Mutations in a minibinder against a halobacterial universal stress protein

The binder covered a largely helical surface of its target, a universal stress protein family member from Halobacteria. Leucines and aromatic side chains made up much of this surface, with charged residues among them and an adjoining loop offering exposed backbone. The binder was a 77-residue minibinder with three helices.

Target sequence: MSRTTLLVPIRYPPQEASVETISHAIDVADELDDSHLYILHVNVLHKGEDIDRTELRRTVEERIETPPYASCHVRDAYLLEKAILKEAAEQDADYVVIGQSMRARWRQLLTDHLGVGVDLEVFLEQQLNAELVVS

Starting binder: NEEEEDEVEKLVYEIFKELKKKVEESKGKITKEDIKKYVKEIIEEGKKKFNNKFVLILFIFGMGSVLDYLQDYIENQ

Modelled complex:
Amino acid sequence: MSRTTLLVPIRYPPQEASVETISHAIDVADELDDSHLYILHVNVLHKGEDIDRTELRRTVEERIETPPYASCHVRDAYLLEKAILKEAAEQDADYVVIGQSMRARWRQLLTDHLGVGVDLEVFLEQQLNAELVVS
Amino acid sequence: NEEEEDEVEKLVYEIFKELKKKVEESKGKITKEDIKKYVKEIIEEGKKKFNNKFVLILFIFGMGSVLDYLQDYIENQ
Repeated sequence: MSRTTLLVPIRYPPQEASVETISHAIDVADELDDSHLYILHVNVLHKGEDIDRTELRRTVEERIETPPYASCHVRDAYLLEKAILKEAAEQDADYVVIGQSMRARWRQLLTDHLGVGVDLEVFLEQQLNAELVVS
Repeated sequence: NEEEEDEVEKLVYEIFKELKKKVEESKGKITKEDIKKYVKEIIEEGKKKFNNKFVLILFIFGMGSVLDYLQDYIENQ
């Protein structure tokens, strides 16, 4: 029997928006029987050694009390969105929780360059095999 | 497929390095508007290169990240 996994990509160091995204993910997780909160930071366009999972956990916990079913992880990548999609697949995520600014940015990029015919949530849910949750 | 996704990631990174070097060598002469124009042109070329819709969307998102980073970099010079 598999537990429900929520993938929560956040920026480092955690900002107000990061705290709101994690808090929303906790709210969603609290309504589930058996869940795992996978807090993810992706070091993008960088050297890959800037932070590790211990540092991420420490800084997250300075801002918000995390439940025992939460874990922090760091990945290095040159393409944030690919890293998020790859991690969602690898962890069999049921939900991917993002903030309004990331959603808005993705929608803006799609509209600006491909026009209005692409439903971001439908497209990403089809590619992720997971539900997109926006905080 | 994963090979196409890896290829896009590598391409975005190479473009990022080239643009950042260009910004650094310009000593403040390249503006946030200049970078926006460069990224827009690069995305138009990507539309011709990438036939897979998902791969193209990854490229667009990646180039959006490059734009955001470089505009912030320029602002803080």

All structures and effects described here came from a prediction model, and real binding may differ. Each variant was made from the baseline, the best design up to that point, and compared with it. Mutations always refer to the binder.

1. Y13M replaced a tyrosine in the first helix that rested against the target's loop residue Y78. With it in place, the target was predicted to be engaged better than by the starting design, and this variant became the baseline. Methionine kept the Y78 contact, while binder K47 lost its packing on target H113. No new partner explained the gain, though a flexible aliphatic chain may have fitted against Y78 more easily than a second ring.

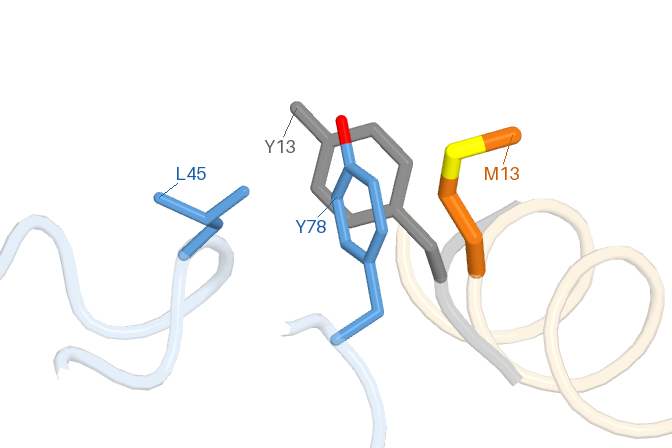
Y13M beside target L45 and Y78, with the old side chain gray, the new one orange and target residues blue, as in all the close-ups. In every panel, a dashed line is a polar contact in that particular model; a bond that most other predictions lack is treated as absent in the text.

2. I60S changed a third-helix isoleucine that lay against target L109, H113 and L114. Swapping in serine left a much weaker predicted binder, and the baseline stood. The model could no longer place the binder with confidence. A small polar side chain presumably could not cover this mostly hydrophobic patch.

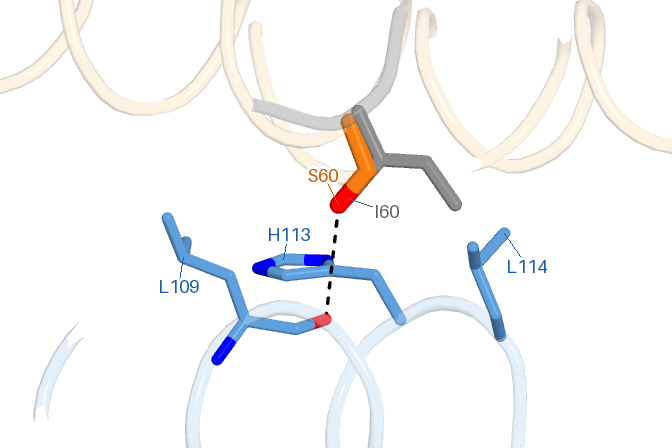
I60S with target L109, H113 and L114.

3. M13L exchanged the methionine next to target Y78 for leucine. Per the model, recognition of the target was probably left intact, and methionine was retained. Leucine also leaned on Y78, although binder Y69 lost contact with target K47. The position seemed to accept either aliphatic side chain, branched or straight.

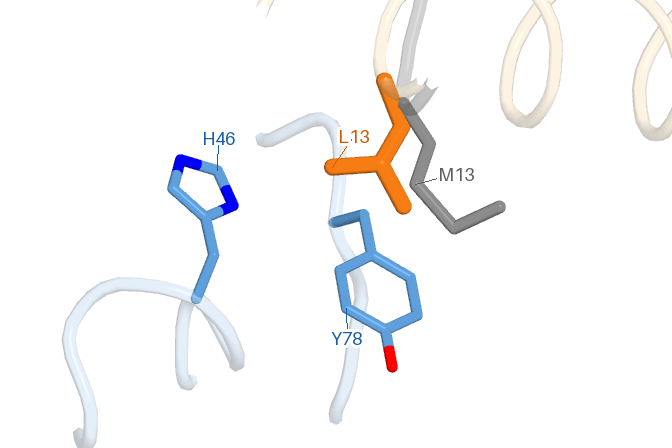
M13L with target H46 and Y78.

4. F61Y added a hydroxyl to the third-helix phenylalanine that sat among target E81, W106, L109 and L110. Once tyrosine was in the sequence, predicted affinity was lower, so it was not kept. The ring held the same neighbours and gained a hydrogen bond to the W106 backbone. That bond may not have repaid the cost of fitting a hydroxyl into a largely nonpolar pocket and stripping it of water.

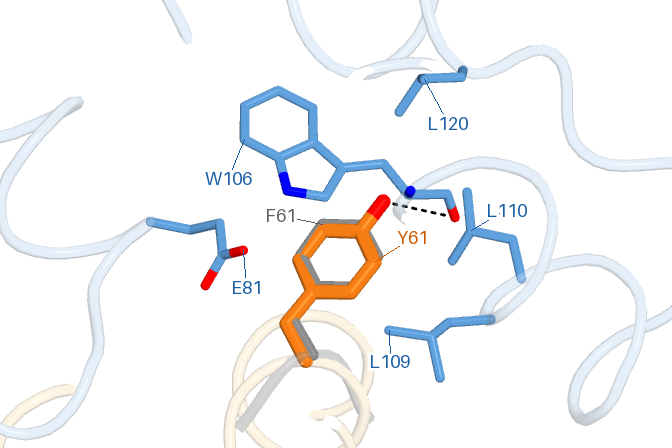
F61Y with target E81, W106, L109, L110 and L120.

5. F61I put a branched aliphatic residue in place of the same ring, between target E81, W106, L109 and L110. In this model, it appeared to leave the binder far worse at binding, and phenylalanine stayed. Isoleucine touched E81 and W106 but missed both leucines. Being hydrophobic was apparently not enough without the reach to fill the pocket.

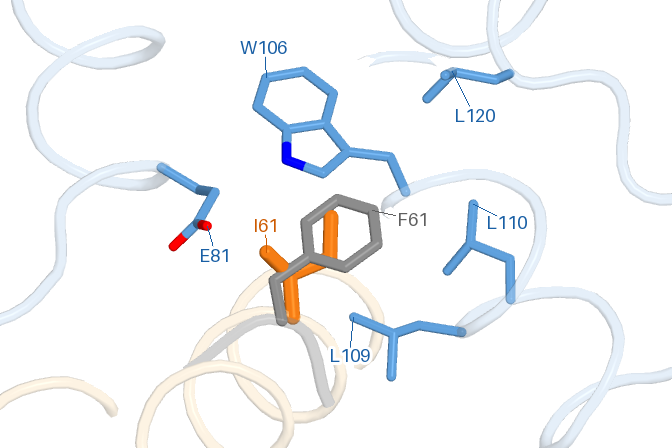
F61I with target E81, W106, L109, L110 and L120.

6. E5M replaced a first-helix glutamate that lay along target K82 without forming a salt bridge. The mutation helped computed binding and joined Y13M in the baseline. Methionine kept K82 and also reached L85, so the gain plausibly came from added hydrophobic contact, while binder D6 and E9 could still pair with the lysine's charge. Elsewhere, binder V8 met target L79, binder F16 moved from target H46 to L45 and Y78, and binder L58 eased off target E81.

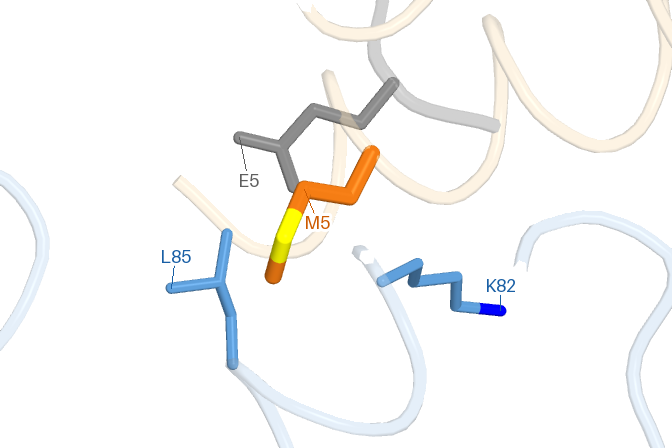
E5M with target K82 and L85.

7. L58V, I60M and Y69L were made together in the third helix. L58 had only grazed target L79, E81 and L85, I60 had covered L109, H113 and L114, and Y69 had rested on L45 and K47. With all three in place, modelled engagement was far poorer than the baseline's, and none was kept. No reliable binding arrangement emerged. The earlier serine result made position 60 a suspect, but the three effects could not be separated.

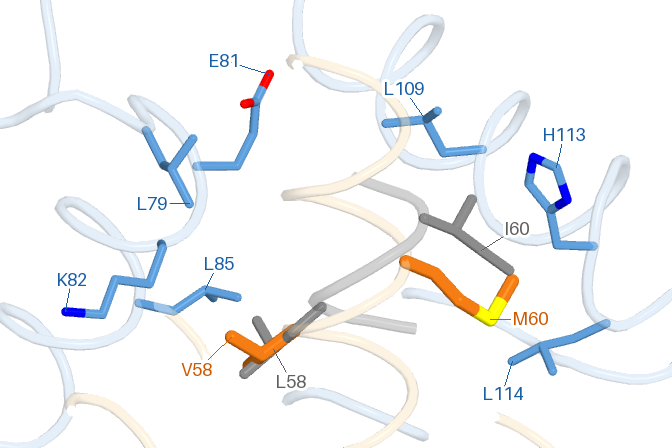
I60M and L58V with target L79, E81, K82, L85, L109, H113 and L114.

8. L58P put proline in the third helix, where leucine had brushed target L79, E81 and L85. The swap left a far weaker binder in the prediction and was dropped. Proline made no lasting contact, binder E9 lost its hydrogen bond to the target's L79 backbone, and binder E2 came near the like charge of target E90. Because proline lacks the amide hydrogen a helix relies on, it probably distorted the segment carrying binder I57, I60 and F61.

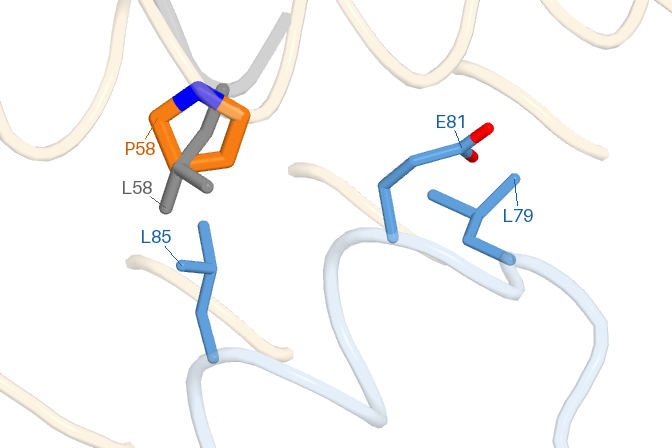
L58P with target L79, E81 and L85.

9. G62L added a side chain at a third-helix glycine that was just within reach of target L79 and E81. Per the model, it probably impaired recognition severely, so glycine remained. Leucine met target K82 and the whole binder shifted. Some contacts formed elsewhere, but binder M5 left K82 and L85, and binder D6 lost its salt bridge to K82. There was probably too little room here for so large a residue.

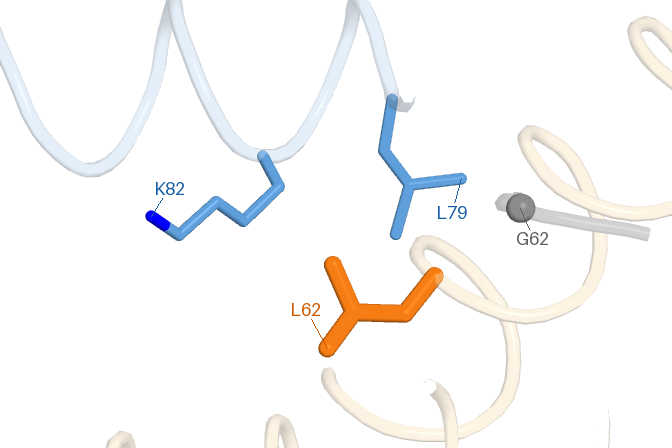
G62L with target L79 and K82.

10. F16Y, K40D and Y69T changed one residue in each helix. F16 had lain against target L45 and Y78, K40 had skimmed H113, and Y69 had rested on L45 and K47. Once these mutations were in, predicted affinity was higher, and all three were carried forward. Y16 packed against target H46 and hydrogen-bonded to its backbone, while D40 remained marginal. T69 touched target H46 and K47, and both it and binder S65 hydrogen-bonded to H46. This polar network around the histidine was a plausible source of the gain, but no single mutation could be credited.

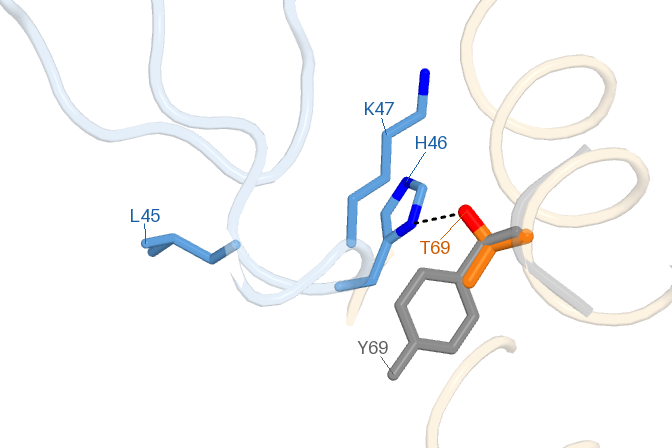
Y69T with target L45, H46 and K47.

11. I43M, K47R and F61M came as a group. In the second helix, binder I43 and K47 had both leaned on target H113, with K47 also hydrogen-bonding to its backbone, while F61 had occupied the pocket of E81, W106, L109 and L110. In this model the variant appeared much worse at binding, and it was set aside. M43 kept H113, and R47 kept the backbone bond but packed on L114 instead. M61 lost L109. Poorer filling of that pocket may have contributed, though the other mutations clouded the interpretation.

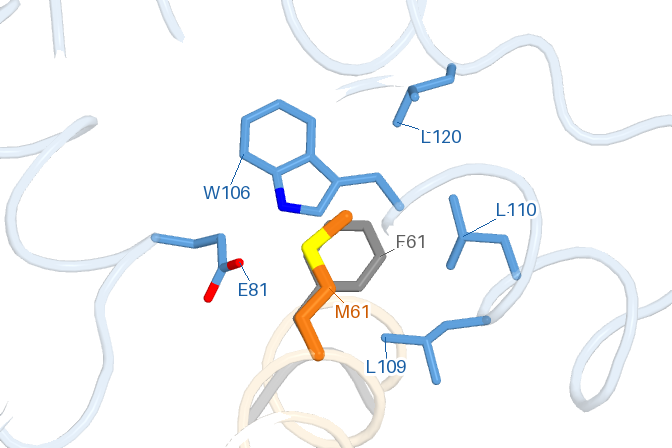
F61M with target E81, W106, L109, L110 and L120.

12. Y16S removed the first-helix ring that lay against target H46 and hydrogen-bonded to its backbone. It neither helped nor hurt computed binding, and tyrosine stayed. Serine scarcely reached H46, while binder V66 came into contact with it. Either the tyrosine contributed little or the valine made up for its loss.

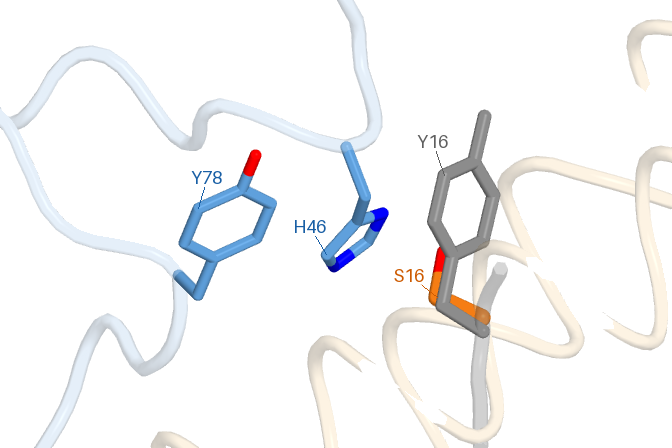
Y16S with target H46 and Y78.

13. Y16W put a larger ring in place of the tyrosine that packed on and hydrogen-bonded to target H46. With tryptophan there, the target was predicted to be engaged about as well as by the baseline, which was retained. Tryptophan touched H46 without the backbone bond, and binder V66 again joined in. Together with the serine result, this suggested a tolerant position whose hydrogen bond was dispensable.

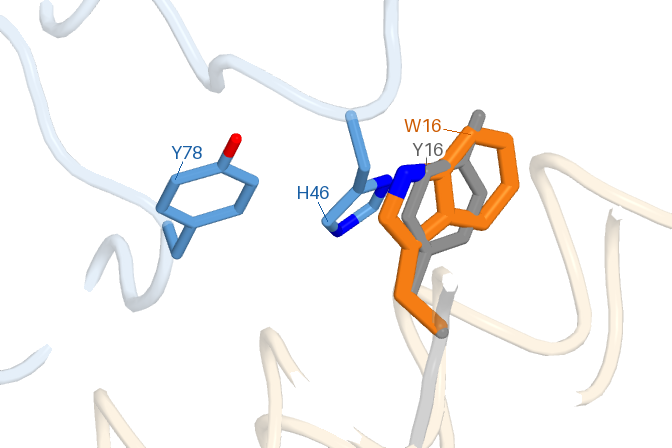
Y16W with target H46 and Y78.

14. F61M, this time alone, replaced the ring lodged among target E81, W106, L109 and L110. Swapping in methionine gave a weaker predicted binder, and it was not adopted. It again missed L109, and binder I57 lost target L114, although binder L58 gained E81. A slender chain probably filled the pocket less well than a flat ring. The loss was smaller than in variant 11, suggesting that I43M, K47R or both had added to the damage there.

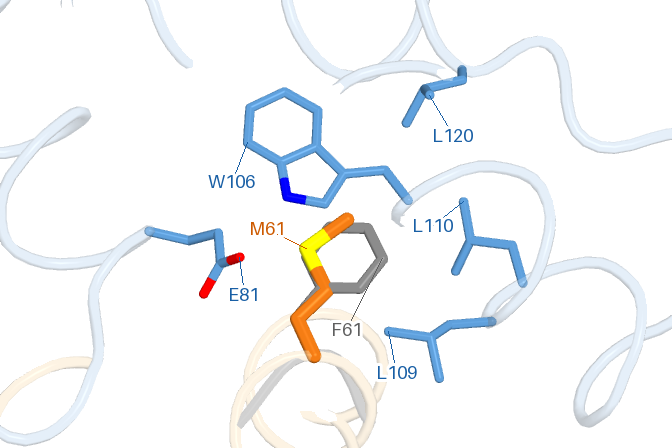
F61M with target E81, W106, L109, L110 and L120.

15. E41N, F54L and F61R were combined. E41, in the second helix, had no persistent target contact. In the third helix, F54 had covered target L85, F123 and Q127, and F61 had touched E81, W106, L109 and L110. Per the model, the set probably impaired recognition greatly, and it was discarded. N41 stayed out of the interface, and L54 lost L85. R61 formed a salt bridge with E81 but gave up L109 and L110. In the first helix, binder E2 lost its salt bridge to target K86, and binder M5 slipped off L85. Lost hydrophobic packing likely outweighed the new ion pair, though no mutation was isolated.

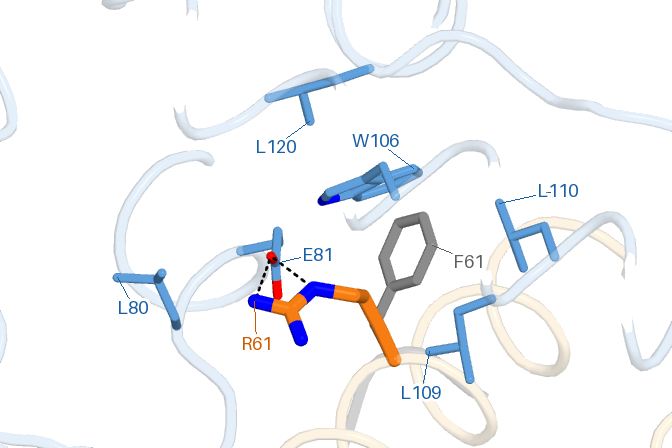
F61R with target L80, E81, W106, L109, L110 and L120.

16. I60F placed a ring where isoleucine had fitted against target L109, H113 and L114. With it in the sequence, predicted affinity was far lower, and isoleucine was retained. Phenylalanine touched H113 and L114 but not L109, and binder T69 lost its hydrogen bond to target H46. Since both a smaller polar residue and a larger nonpolar one had fared badly, the site seemed to select for shape as well as hydrophobicity.

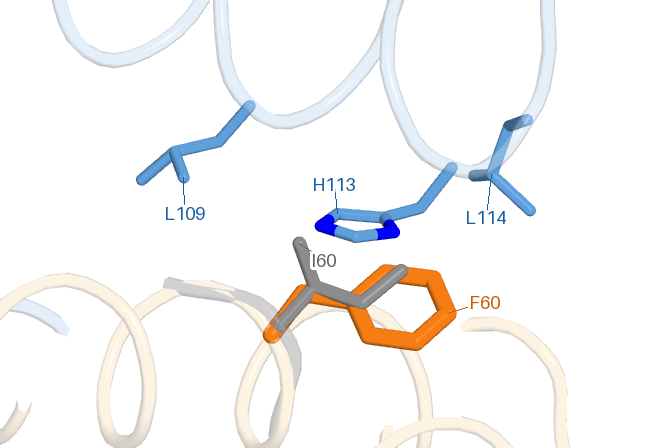
I60F with target L109, H113 and L114.

The best design overall was variant 10, carrying E5M, Y13M, F16Y, K40D and Y69T. It was predicted to bind far better than the starting design, with a confidently modelled interface.

Final binder: NEEEMDEVEKLVMEIYKELKKKVEESKGKITKEDIKKYVDEIIEEGKKKFNNKFVLILFIFGMGSVLDTLQDYIENQ

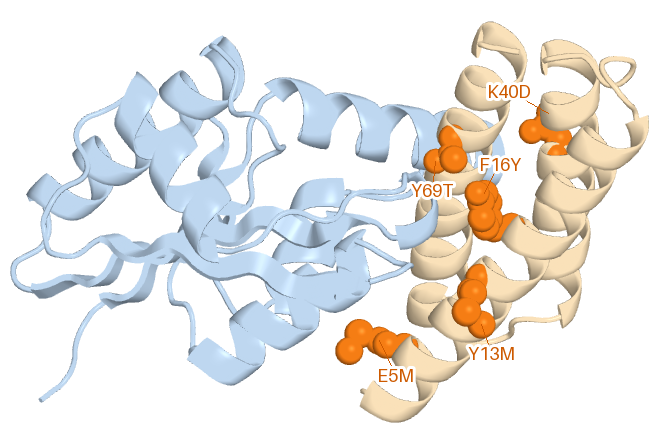
The whole final complex, with the target pale blue, the binder pale orange and side chains that differ from the start shown as orange spheres.

The predictions favored a closely fitted hydrophobic core on the binder's third helix: phenylalanine at 61 against target W106, L109 and L110, and isoleucine at 60 against L109, H113 and L114. Binder F54 and I57 extended this core toward target F123, though neither was tested alone. On the first helix, the model preferred methionine at 5, against target K82 and L85, and methionine or leucine at 13, against Y78.

Polar contacts surrounded that core. Binder E2 paired with target K86, D6 and E9 with K82, and D68 with R105. Binder E9 and K47 hydrogen-bonded to target backbone, and binder S65 and T69 to H46. Their individual worth was not established, while position 16 accepted serine, tyrosine or tryptophan. The predictions argued against proline at 58, bulk at 62, a small polar or aromatic residue at 60, and trading the phenylalanine at 61 for an aliphatic chain or an extra polar contact.